Designing a minibinder against a Microgenomates nuclease domain protein

The target is the Phage-Barnase-EndoU-ColicinE5/D-RelE like nuclease 3 domain-containing protein from the Microgenomates group.

Target sequence: MATLYKLYKKHIKGSPVKAIVFDFCVHVCSLTNDVAREGEFTGKKVHMKGRSVKHLYDKRPAEEFEFVMRHVEQVVKFPDRLYVNRGSKTGDFLFYKKIDEGVYLCSVEKTDETDPEDGVSRMNYIVTCFRMRKESYLNNYELLRDWKVDIPSS

Starting binder sequence: QRYFPVEWGDYDILMPKISEAEFRAQVEAHKHKAESYSPKEKAEYERFVADALAQIRAREAEERRRQ

In silico complex, binder last:
Amino acid sequence: MATLYKLYKKHIKGSPVKAIVFDFCVHVCSLTNDVAREGEFTGKKVHMKGRSVKHLYDKRPAEEFEFVMRHVEQVVKFPDRLYVNRGSKTGDFLFYKKIDEGVYLCSVEKTDETDPEDGVSRMNYIVTCFRMRKESYLNNYELLRDWKVDIPSS
Amino acid sequence: QRYFPVEWGDYDILMPKISEAEFRAQVEAHKHKAESYSPKEKAEYERFVADALAQIRAREAEERRRQ
Repeated sequence: MATLYKLYKKHIKGSPVKAIVFDFCVHVCSLTNDVAREGEFTGKKVHMKGRSVKHLYDKRPAEEFEFVMRHVEQVVKFPDRLYVNRGSKTGDFLFYKKIDEGVYLCSVEKTDETDPEDGVSRMNYIVTCFRMRKESYLNNYELLRDWKVDIPSS
Repeated sequence: QRYFPVEWGDYDILMPKISEAEFRAQVEAHKHKAESYSPKEKAEYERFVADALAQIRAREAEERRRQ
């Protein structure tokens, strides 16, 4: 069920740089209970917009993009660490996972929009996902949880 | 309530509540990709387009009625 990857392959791959694409919003996966608790997510569904997929497709090296599209569910469901943007009041979360020799970051926005299926859950969106080049990227984020070590909460 | 649900093949997706003109621009932009679809993919795509258009038109008609 790699539905995000399937939709990318069928509907975005091969399109010219900056071409208009359908701006669908597709369910990618659901947060685990542990992750939802640590980030105080009221809705667990995580979506990605066609615009976001297209933007990444246009900008990222092809092999990195293909890897990301195949693995984004792992990064979001089973992150090694969860961070939050210190300057954001609501929902700029960074999911961190080491896969093979690389570290992958997935930025997720928690929004005020509600899921049309239930009318109450907040929608969460993957904004971007990429291979981290420098650890200094993390300097603007506050660590909420590290599942690979036992870190007492503040 | 910025989205409405629609099916595209095996997958349920959410489309933003955009105007018919905006949606048709996306259809036109997708035309080149759609020409490469298998018969099954084309049928799935055509159903998606028809369903999305019907929902957009119904919403816009309701909005006009309230004005």

All structures and binding effects described here are computational predictions, and none is a laboratory measurement.

Round 1. Does swapping the binder's Q to H at position 1, L to M at position 14 and Y to W at position 37 hurt binding?

Prediction: Yes, it hurts. In the starting design, the binder's strand residue L14 forms a backbone hydrogen bond with the target's C25 and rests against C25 and P116, while loop residues Q1 and Y37 only graze the target. The variant has no reliable pose. Flexible methionine may fit less snugly than leucine, but the swaps cannot be separated. The starting design remains the reference, the best design so far.

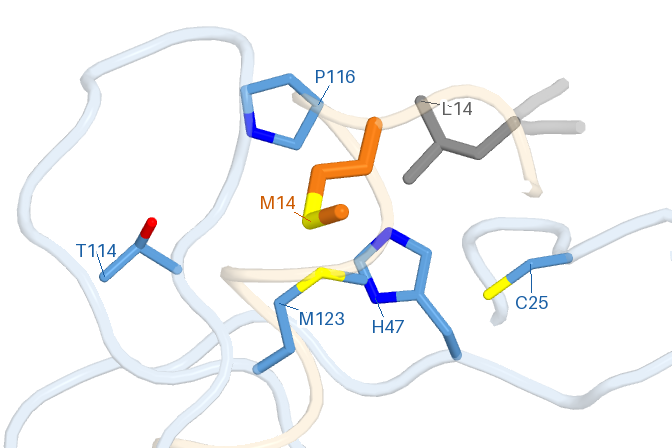
L to M at position 14 is overlaid on the earlier pose near target C25 and P116, with the old side chain gray, the new one orange and target residues blue. The close-ups each come from a single predicted structure, whose polar contacts are dashed; some don't hold up in repeat predictions, and the text doesn't count them.

Round 2. With M to F at position 15 and Y to L at position 45, would the complex be more or less stable?

Prediction: Much less stable. The binder's M15, on its second strand, lies against target F24, and Y45, on its second helix, meets target F22. No convincing complex emerges for the variant. A rigid ring may crowd position 15, or leucine may cover F22 poorly. The reference stays.

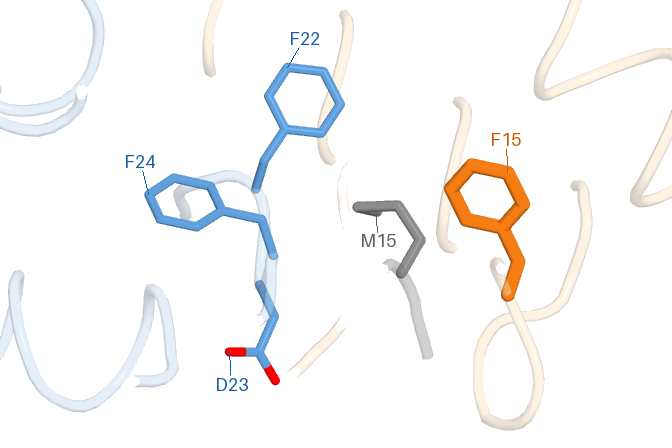
M to F at position 15 is overlaid on the earlier pose beside target F22, D23 and F24.

Round 3. Is the variant with E to R at position 7 and I to L at position 13 a stronger binder than the reference?

Prediction: Yes, stronger. The binder's strand residue I13 touches target L7 and F24, whereas leucine touches F24 and V26. Binder W8 also gains F24, and binder H32 reaches target S15. Leucine's different branching may suit this hydrophobic patch. Position 7 makes no steady contact either way, though its charge reversal could contribute. This variant becomes the reference.

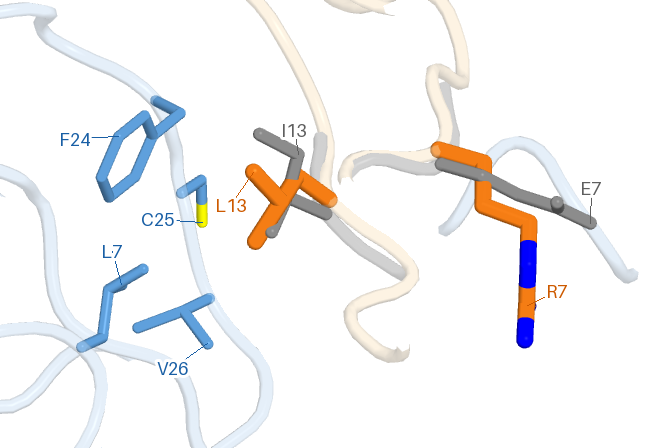
I to L at position 13 and E to R at position 7 are shown with target L7, F24, C25 and V26.

Round 4. Does swapping Y to K at position 3, Y to F at position 37 and F to T at position 48 hurt binding?

Prediction: Yes, badly. The binder's Y3, on its first strand, lies against target C25, M123 and Y125 and hydrogen bonds to Y125. Binder Y37 hydrogen bonds to target H11, and F48 on the second helix meets target F22. The variant finds no dependable pose, plausibly because it gives up aromatic packing along with Y37's hydroxyl. The swaps are dropped.

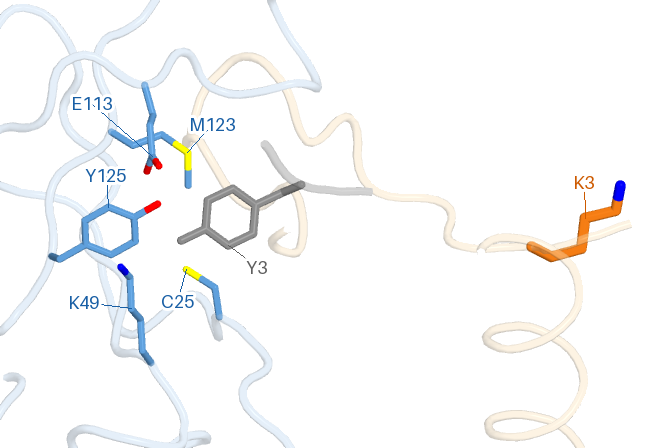
Y to K at position 3 is overlaid on the earlier pose near target C25, M123 and Y125.

Round 5. If P to K at position 16, K to R at position 33 and F to D at position 48 went in, would the complex be more or less stable?

Prediction: Far less stable. In the reference, binder P16 sits against target D23, and K33 on the first helix touches target K10 and H11 and hydrogen bonds to the backbone of K9 and K13. The variant's placement is uncertain. Aspartate at position 48 is a likely culprit, since it would put a charge against the target's hydrophobic F22. The reference holds.

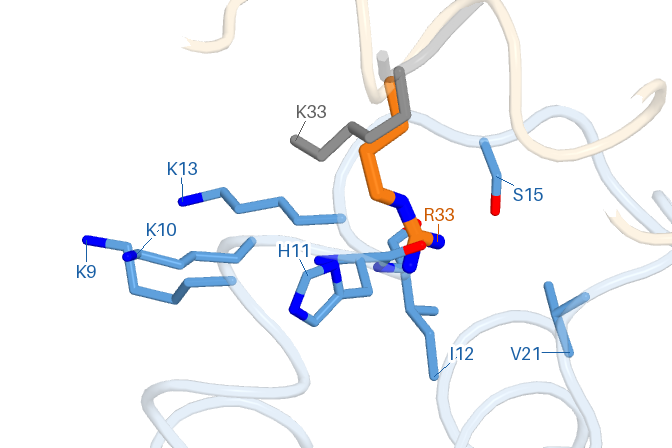
K to R at position 33 is overlaid on the earlier pose near target K9, K10, H11 and K13.

Round 6. Does A to F at position 25, with Y to V at position 45, give a stronger binder?

Prediction: No, about equivalent. The new ring on the binder's first helix reaches target I20, where alanine made no steady contact. Meanwhile, the small valine loses tyrosine's contact with target F22, and binder H32 leaves target S15. Gains and losses may cancel, and the reference is kept.

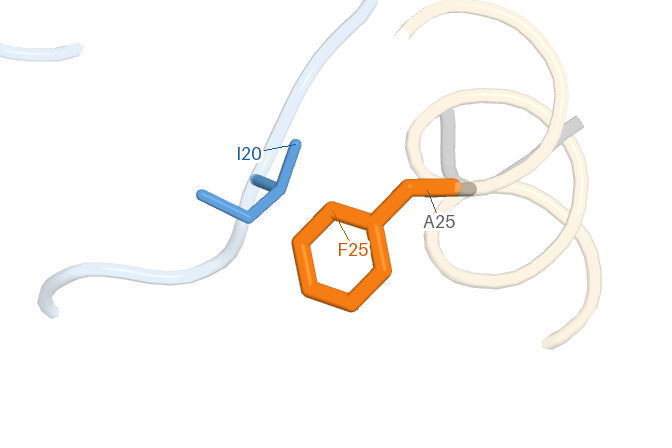
A to F at position 25 is shown beside target I20.

Round 7. Is binding harmed by Y to K at position 3 and Y to E at position 37?

Prediction: Yes, severely, and no trustworthy pose remains. Binder F48 is intact this time, so its loss is not needed for such a drop. Lysine probably cannot replace the flat ring of binder Y3 against target C25, M123 and Y125, although removing Y37's hydrogen bond to target H11 may also matter. Neither swap is kept.

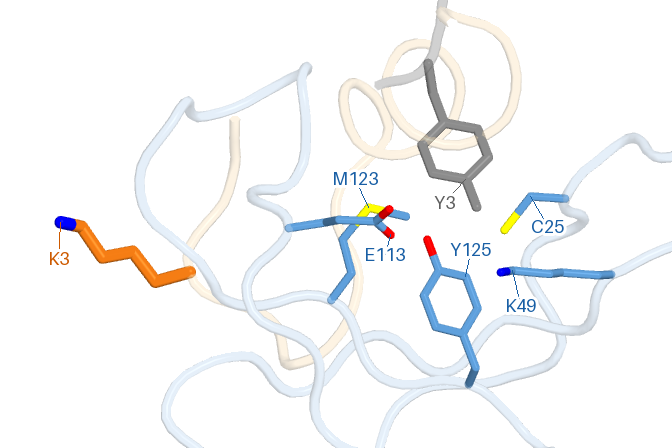
Y to K at position 3 is overlaid on the earlier pose among target C25, K49, E113, M123 and Y125.

Round 8. Would Y to R at position 3 and Y to V at position 11 make the complex more or less stable?

Prediction: Much less stable, with no reliable arrangement of the chains. The binder's strand residue Y11 rests on T3 and L7 of a target helix, which valine may be too short to reach. A positive residue at binder position 3 again accompanies a large loss, even with target E113 nearby, suggesting that the ring matters more than charge pairing. The reference stands.

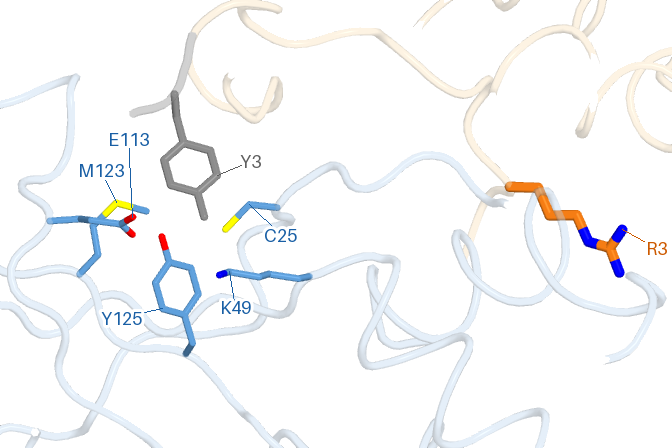
Y to R at position 3 is overlaid on the earlier pose near target C25, E113, M123 and Y125.

Round 9. Is the variant with Q to Y at position 1, V to P at position 27 and K to E at position 33 a stronger binder?

Prediction: No, far weaker. In the reference, binder Q1 touches target P116, V27 meets F22, and K33 donates hydrogen bonds to the target's backbone, which a charged glutamate side chain cannot do. The variant cannot be placed with confidence. Proline is a strong suspect because it tends to break helices, and position 27 lies within the first. The swaps are discarded.

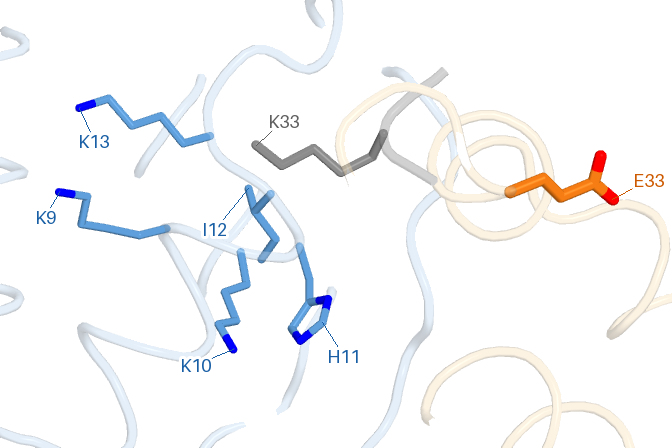
K to E at position 33 is overlaid on the earlier pose beside target K9 through K13.

Round 10. Does swapping Y to F at position 11 and S to G at position 36 hurt binding?

Prediction: No, it helps. Binder F11 keeps tyrosine's contacts with target T3 and L7 and adds K6. Without the hydroxyl, the ring may settle more easily against the nonpolar parts of these side chains. Position 36 has no steady target contact before or after, though glycine could ease the turn at the end of the first helix. This is the new reference.

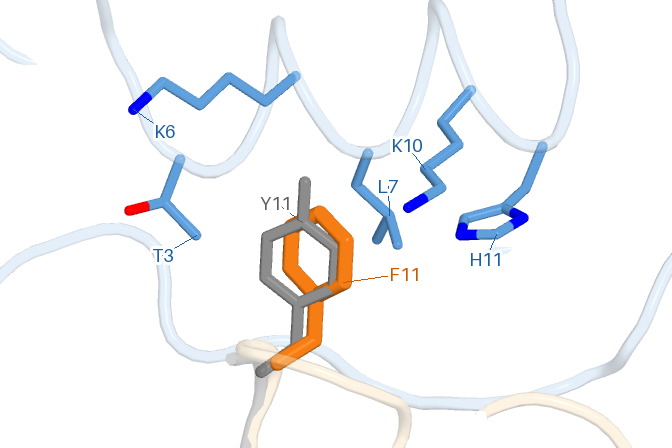
Y to F at position 11 is shown against target T3, K6, L7, K10 and H11.

Round 11. With D to N at position 12, K to A at position 33 and K to R at position 42, would the complex be more or less stable?

Prediction: Far less stable, with no dependable pose. In the reference, binder D12 on the second strand only brushes target V26, K33 touches target H11, and K42 on the second helix has no steady partner. These modest contacts do not explain so large a loss. The reference is unchanged.

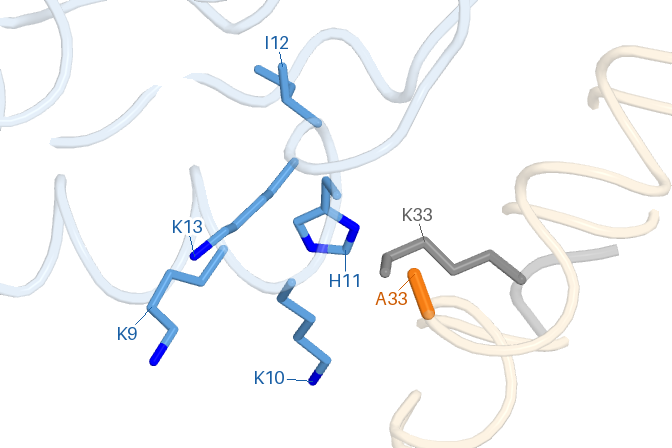
K to A at position 33 is shown near target K9 through K13.

Round 12. Do F to V at position 23 and E to K at position 44 make a stronger binder?

Prediction: No, a much weaker one. On the binder's first helix, valine loses phenylalanine's contact with target F22. On the second, E44's salt bridge to target K10 gives way to a hydrogen bond with that residue's backbone. The binder shifts, gaining contacts with target H47 and V21, but its M15 leaves F24, V27 leaves F22, and Q26 loses its hydrogen bond to D23. Both the missing ring and the like charges probably cost something. The reference stays.

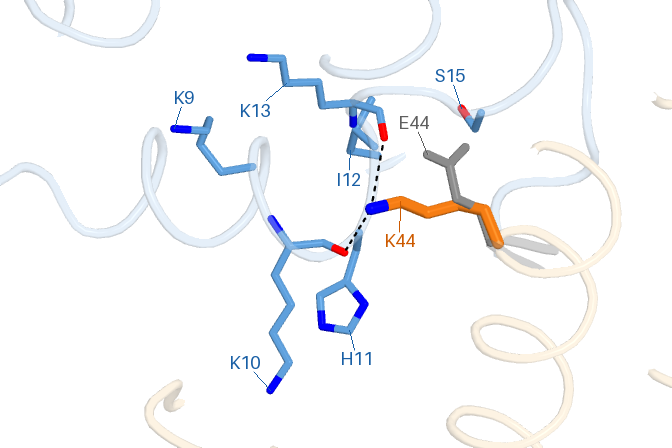
E to K at position 44 is shown near target K10, with the old binder overlaid on the new pose.

Round 13. Does binding suffer from L to M at position 13 and E to Y at position 44?

Prediction: Yes, greatly, and the pose becomes unreliable. Binder L13 now nestles against target L7, F24 and V26, where unbranched methionine may fit poorly. Uncharged tyrosine also cannot keep binder E44's salt bridge to target K10. Either could be responsible, and both are dropped.

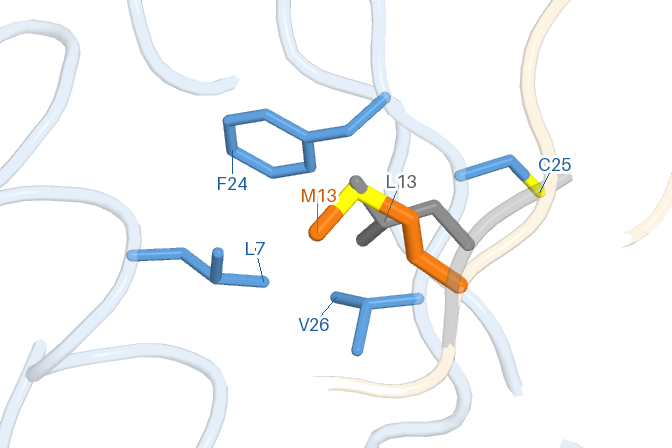
L to M at position 13 is shown with target L7, F24, C25 and V26.

Round 14. If F to Y at position 11, Y to L at position 37 and E to Y at position 41 went in, would the complex be more or less stable?

Prediction: Much less stable. Binder Y11 keeps target L7 but loses T3 and K6. On the second helix, binder E41 trades a salt bridge with target K10 for simple packing, while position 37 has no steady contact either way. Binder L13 also loses target V26, and Q26 its hydrogen bond to D23. Removing an acid beside K10 plausibly contributes. The reference holds.

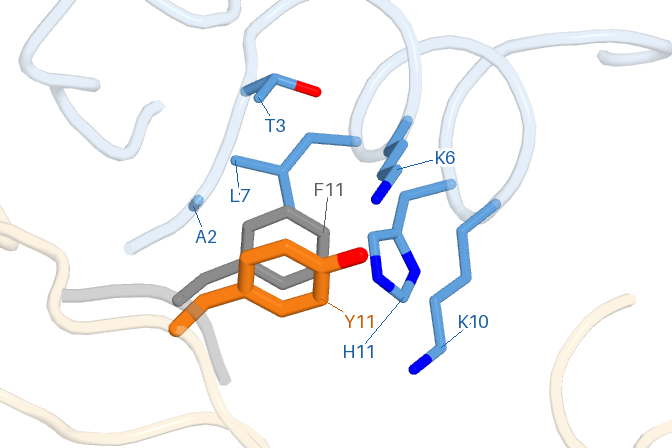
F to Y at position 11 is shown near target T3, K6, L7 and K10.

Round 15. Is the variant with F to Y at position 11 and V to I at position 27 a stronger binder?

Prediction: No, weaker. Binder position 11 still meets target T3, K6 and L7, and position 27 still meets F22, so the contacts do not explain the drop. It fits a preference for phenylalanine at position 11, though the larger isoleucine could also crowd F22. Neither swap is kept.

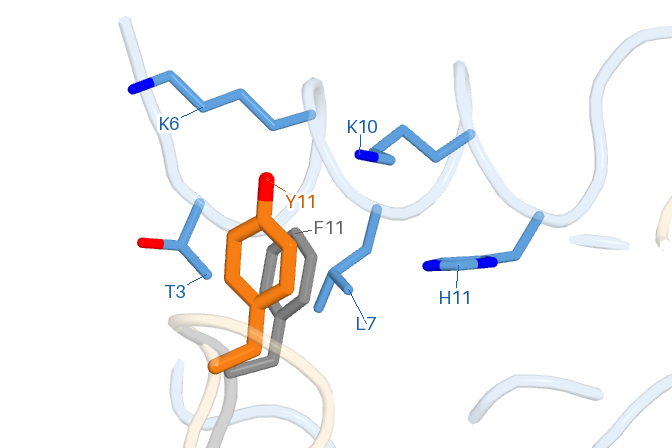
F to Y at position 11 is shown beside target T3, K6, L7, K10 and H11.

Round 16. Does swapping F to L at position 23 and Q to K at position 26 hurt binding?

Prediction: Yes, it hurts. Binder L23 only skims target F22. Binder Q26, also on the first helix, lies along target I20, V21 and F22 and hydrogen bonds to the D23 backbone, whereas lysine loses I20 and bonds to the V21 backbone instead. Binder M15 gains F22 as V27 loses it. The cluster around F22 seems to loosen, and the reference stays.

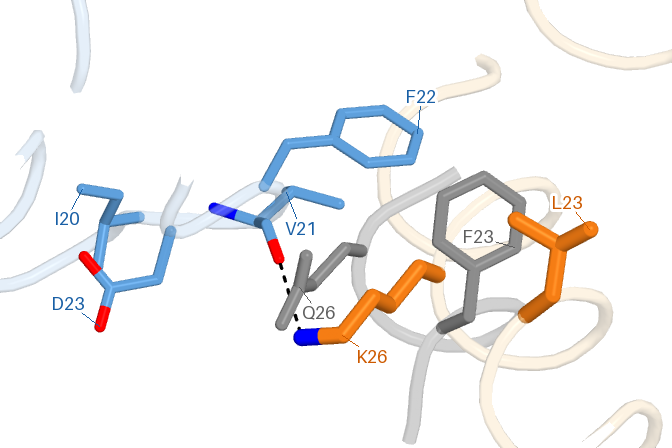
Q to K at position 26 and F to L at position 23 are shown with target I20 through D23.

Round 17. Would F to K at position 23, Q to H at position 26 and Y to I at position 37 leave the complex more or less stable?

Prediction: Far less stable. Neither K23 nor H26 of the binder holds a steady contact, and the pose moves. Binder I37 finds target I20 and F48 finds F24, but R2 loses its salt bridge to target E113, L13 leaves L7, and V27 leaves F22. Polar lysine is probably a poor partner for F22's ring. The swaps are dropped.

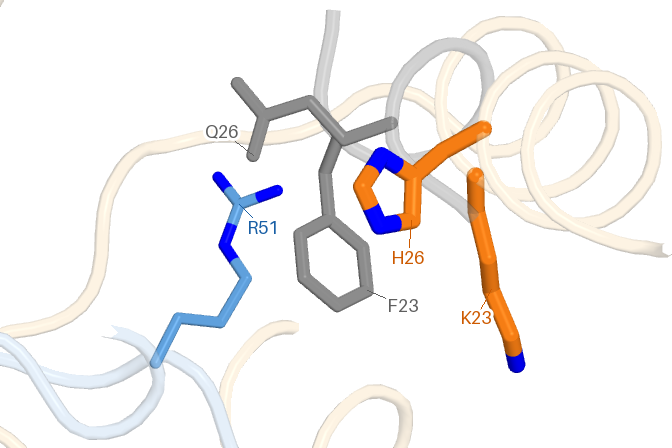
Q to H at position 26 and F to K at position 23 are shown with target R51, the old binder overlaid on the new pose.

Round 18. Do Q to L at position 26 and F to R at position 48 give a stronger binder?

Prediction: No, a far weaker one. Binder L26 has no amide to bond with the target's D23 backbone and only grazes V21, while R48 loses target F22. The binder slides, its W8 moving from target H11 to I20 and its F11 from T3 to H11, and R2's salt bridge to E113 breaks. Disturbing the F22 cluster again appears to unseat distant contacts. The reference stands.

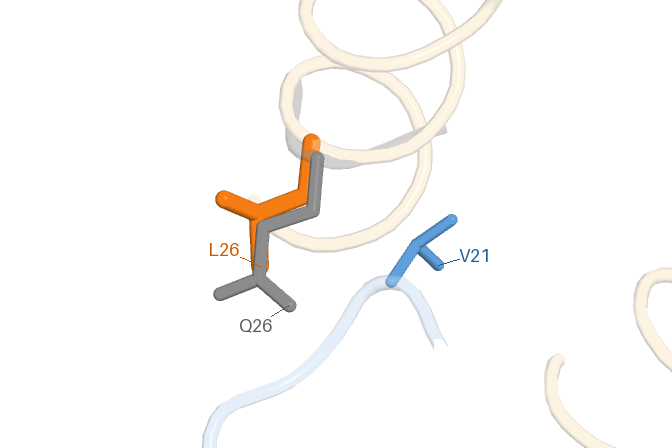
Q to L at position 26 is shown near target V21, with the old binder overlaid on the new pose.

Round 19. Does swapping I to M at position 18, K to A at position 33 and K to E at position 40 hurt binding?

Prediction: No, it helps. The binder's loop residue M18 newly brushes target D23, A33 gives up lysine's contact with H11, and position 40 on the second helix stays without a steady partner. Elsewhere, binder Y3 gains target P116 and a hydrogen bond to E113, and F11 gains H11, while L13 loses L7, M15 loses F24 and Q26 loses I20. Removing lysines and adding an acid may suit the target's lysine-rich helix. Alanine at position 33 is evidently tolerated here, so round 11's loss probably involved its companion swaps. This variant becomes the reference.

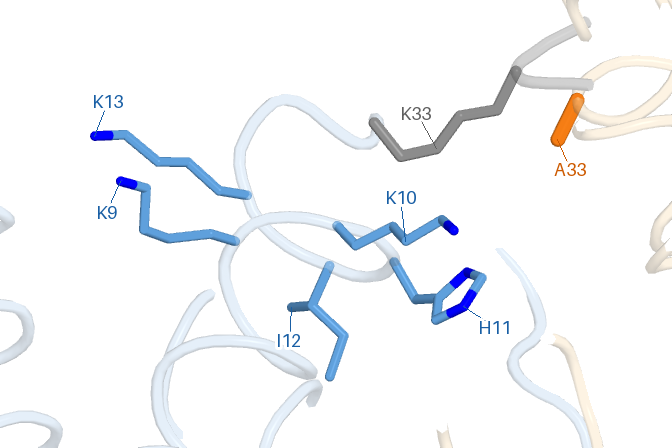
K to A at position 33 is shown beside target K9, K10, H11, I12 and K13.

The round 19 design is the best overall, carrying the swaps from rounds 3, 10 and 19. Its modelled interface is confident, and it is predicted to bind far better than the start.

Final binder sequence: QRYFPVRWGDFDLLMPKMSEAEFRAQVEAHKHAAEGYSPEEKAEYERFVADALAQIRAREAEERRRQ

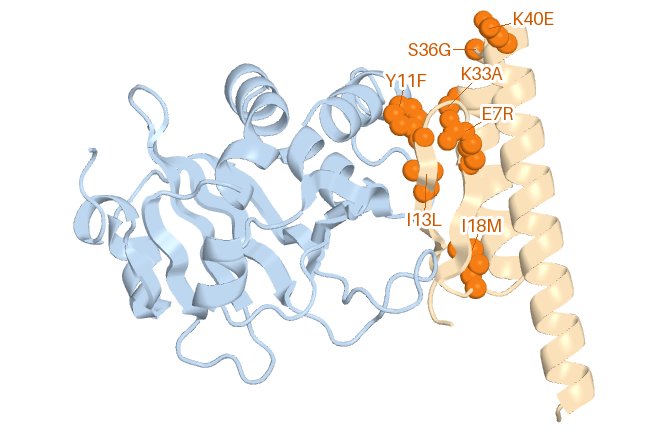
The whole final complex shows the target in pale blue and the binder in pale orange, with side chains that differ from the start as orange spheres.

No swap was tested alone, so the lessons are inferences. The predictions favor enclosing target F22 with the binder's aromatic W8, F23, H30, Y45 and F48 and a compact V27, while Q26 hydrogen bonds to the neighboring D23 backbone. Along the binder's strands, they favor leucine at 13 against target F24 and V26, leucine at 14 paired with the C25 backbone, and phenylalanine at 11 against the helix bearing T3, K6 and L7. Binder position 3 appears to need tyrosine, which both packs near C25 and M123 and hydrogen bonds to E113 and Y125. Complementary charges finish the interface, with binder R2 facing target E113 and acids at 41 and 44 near K10.

The predictions disfavor charged or smaller replacements for binder F23 and F48, positive residues at position 3, loss of the Q26 amide, proline within the first helix, and removal of the acids near target K10.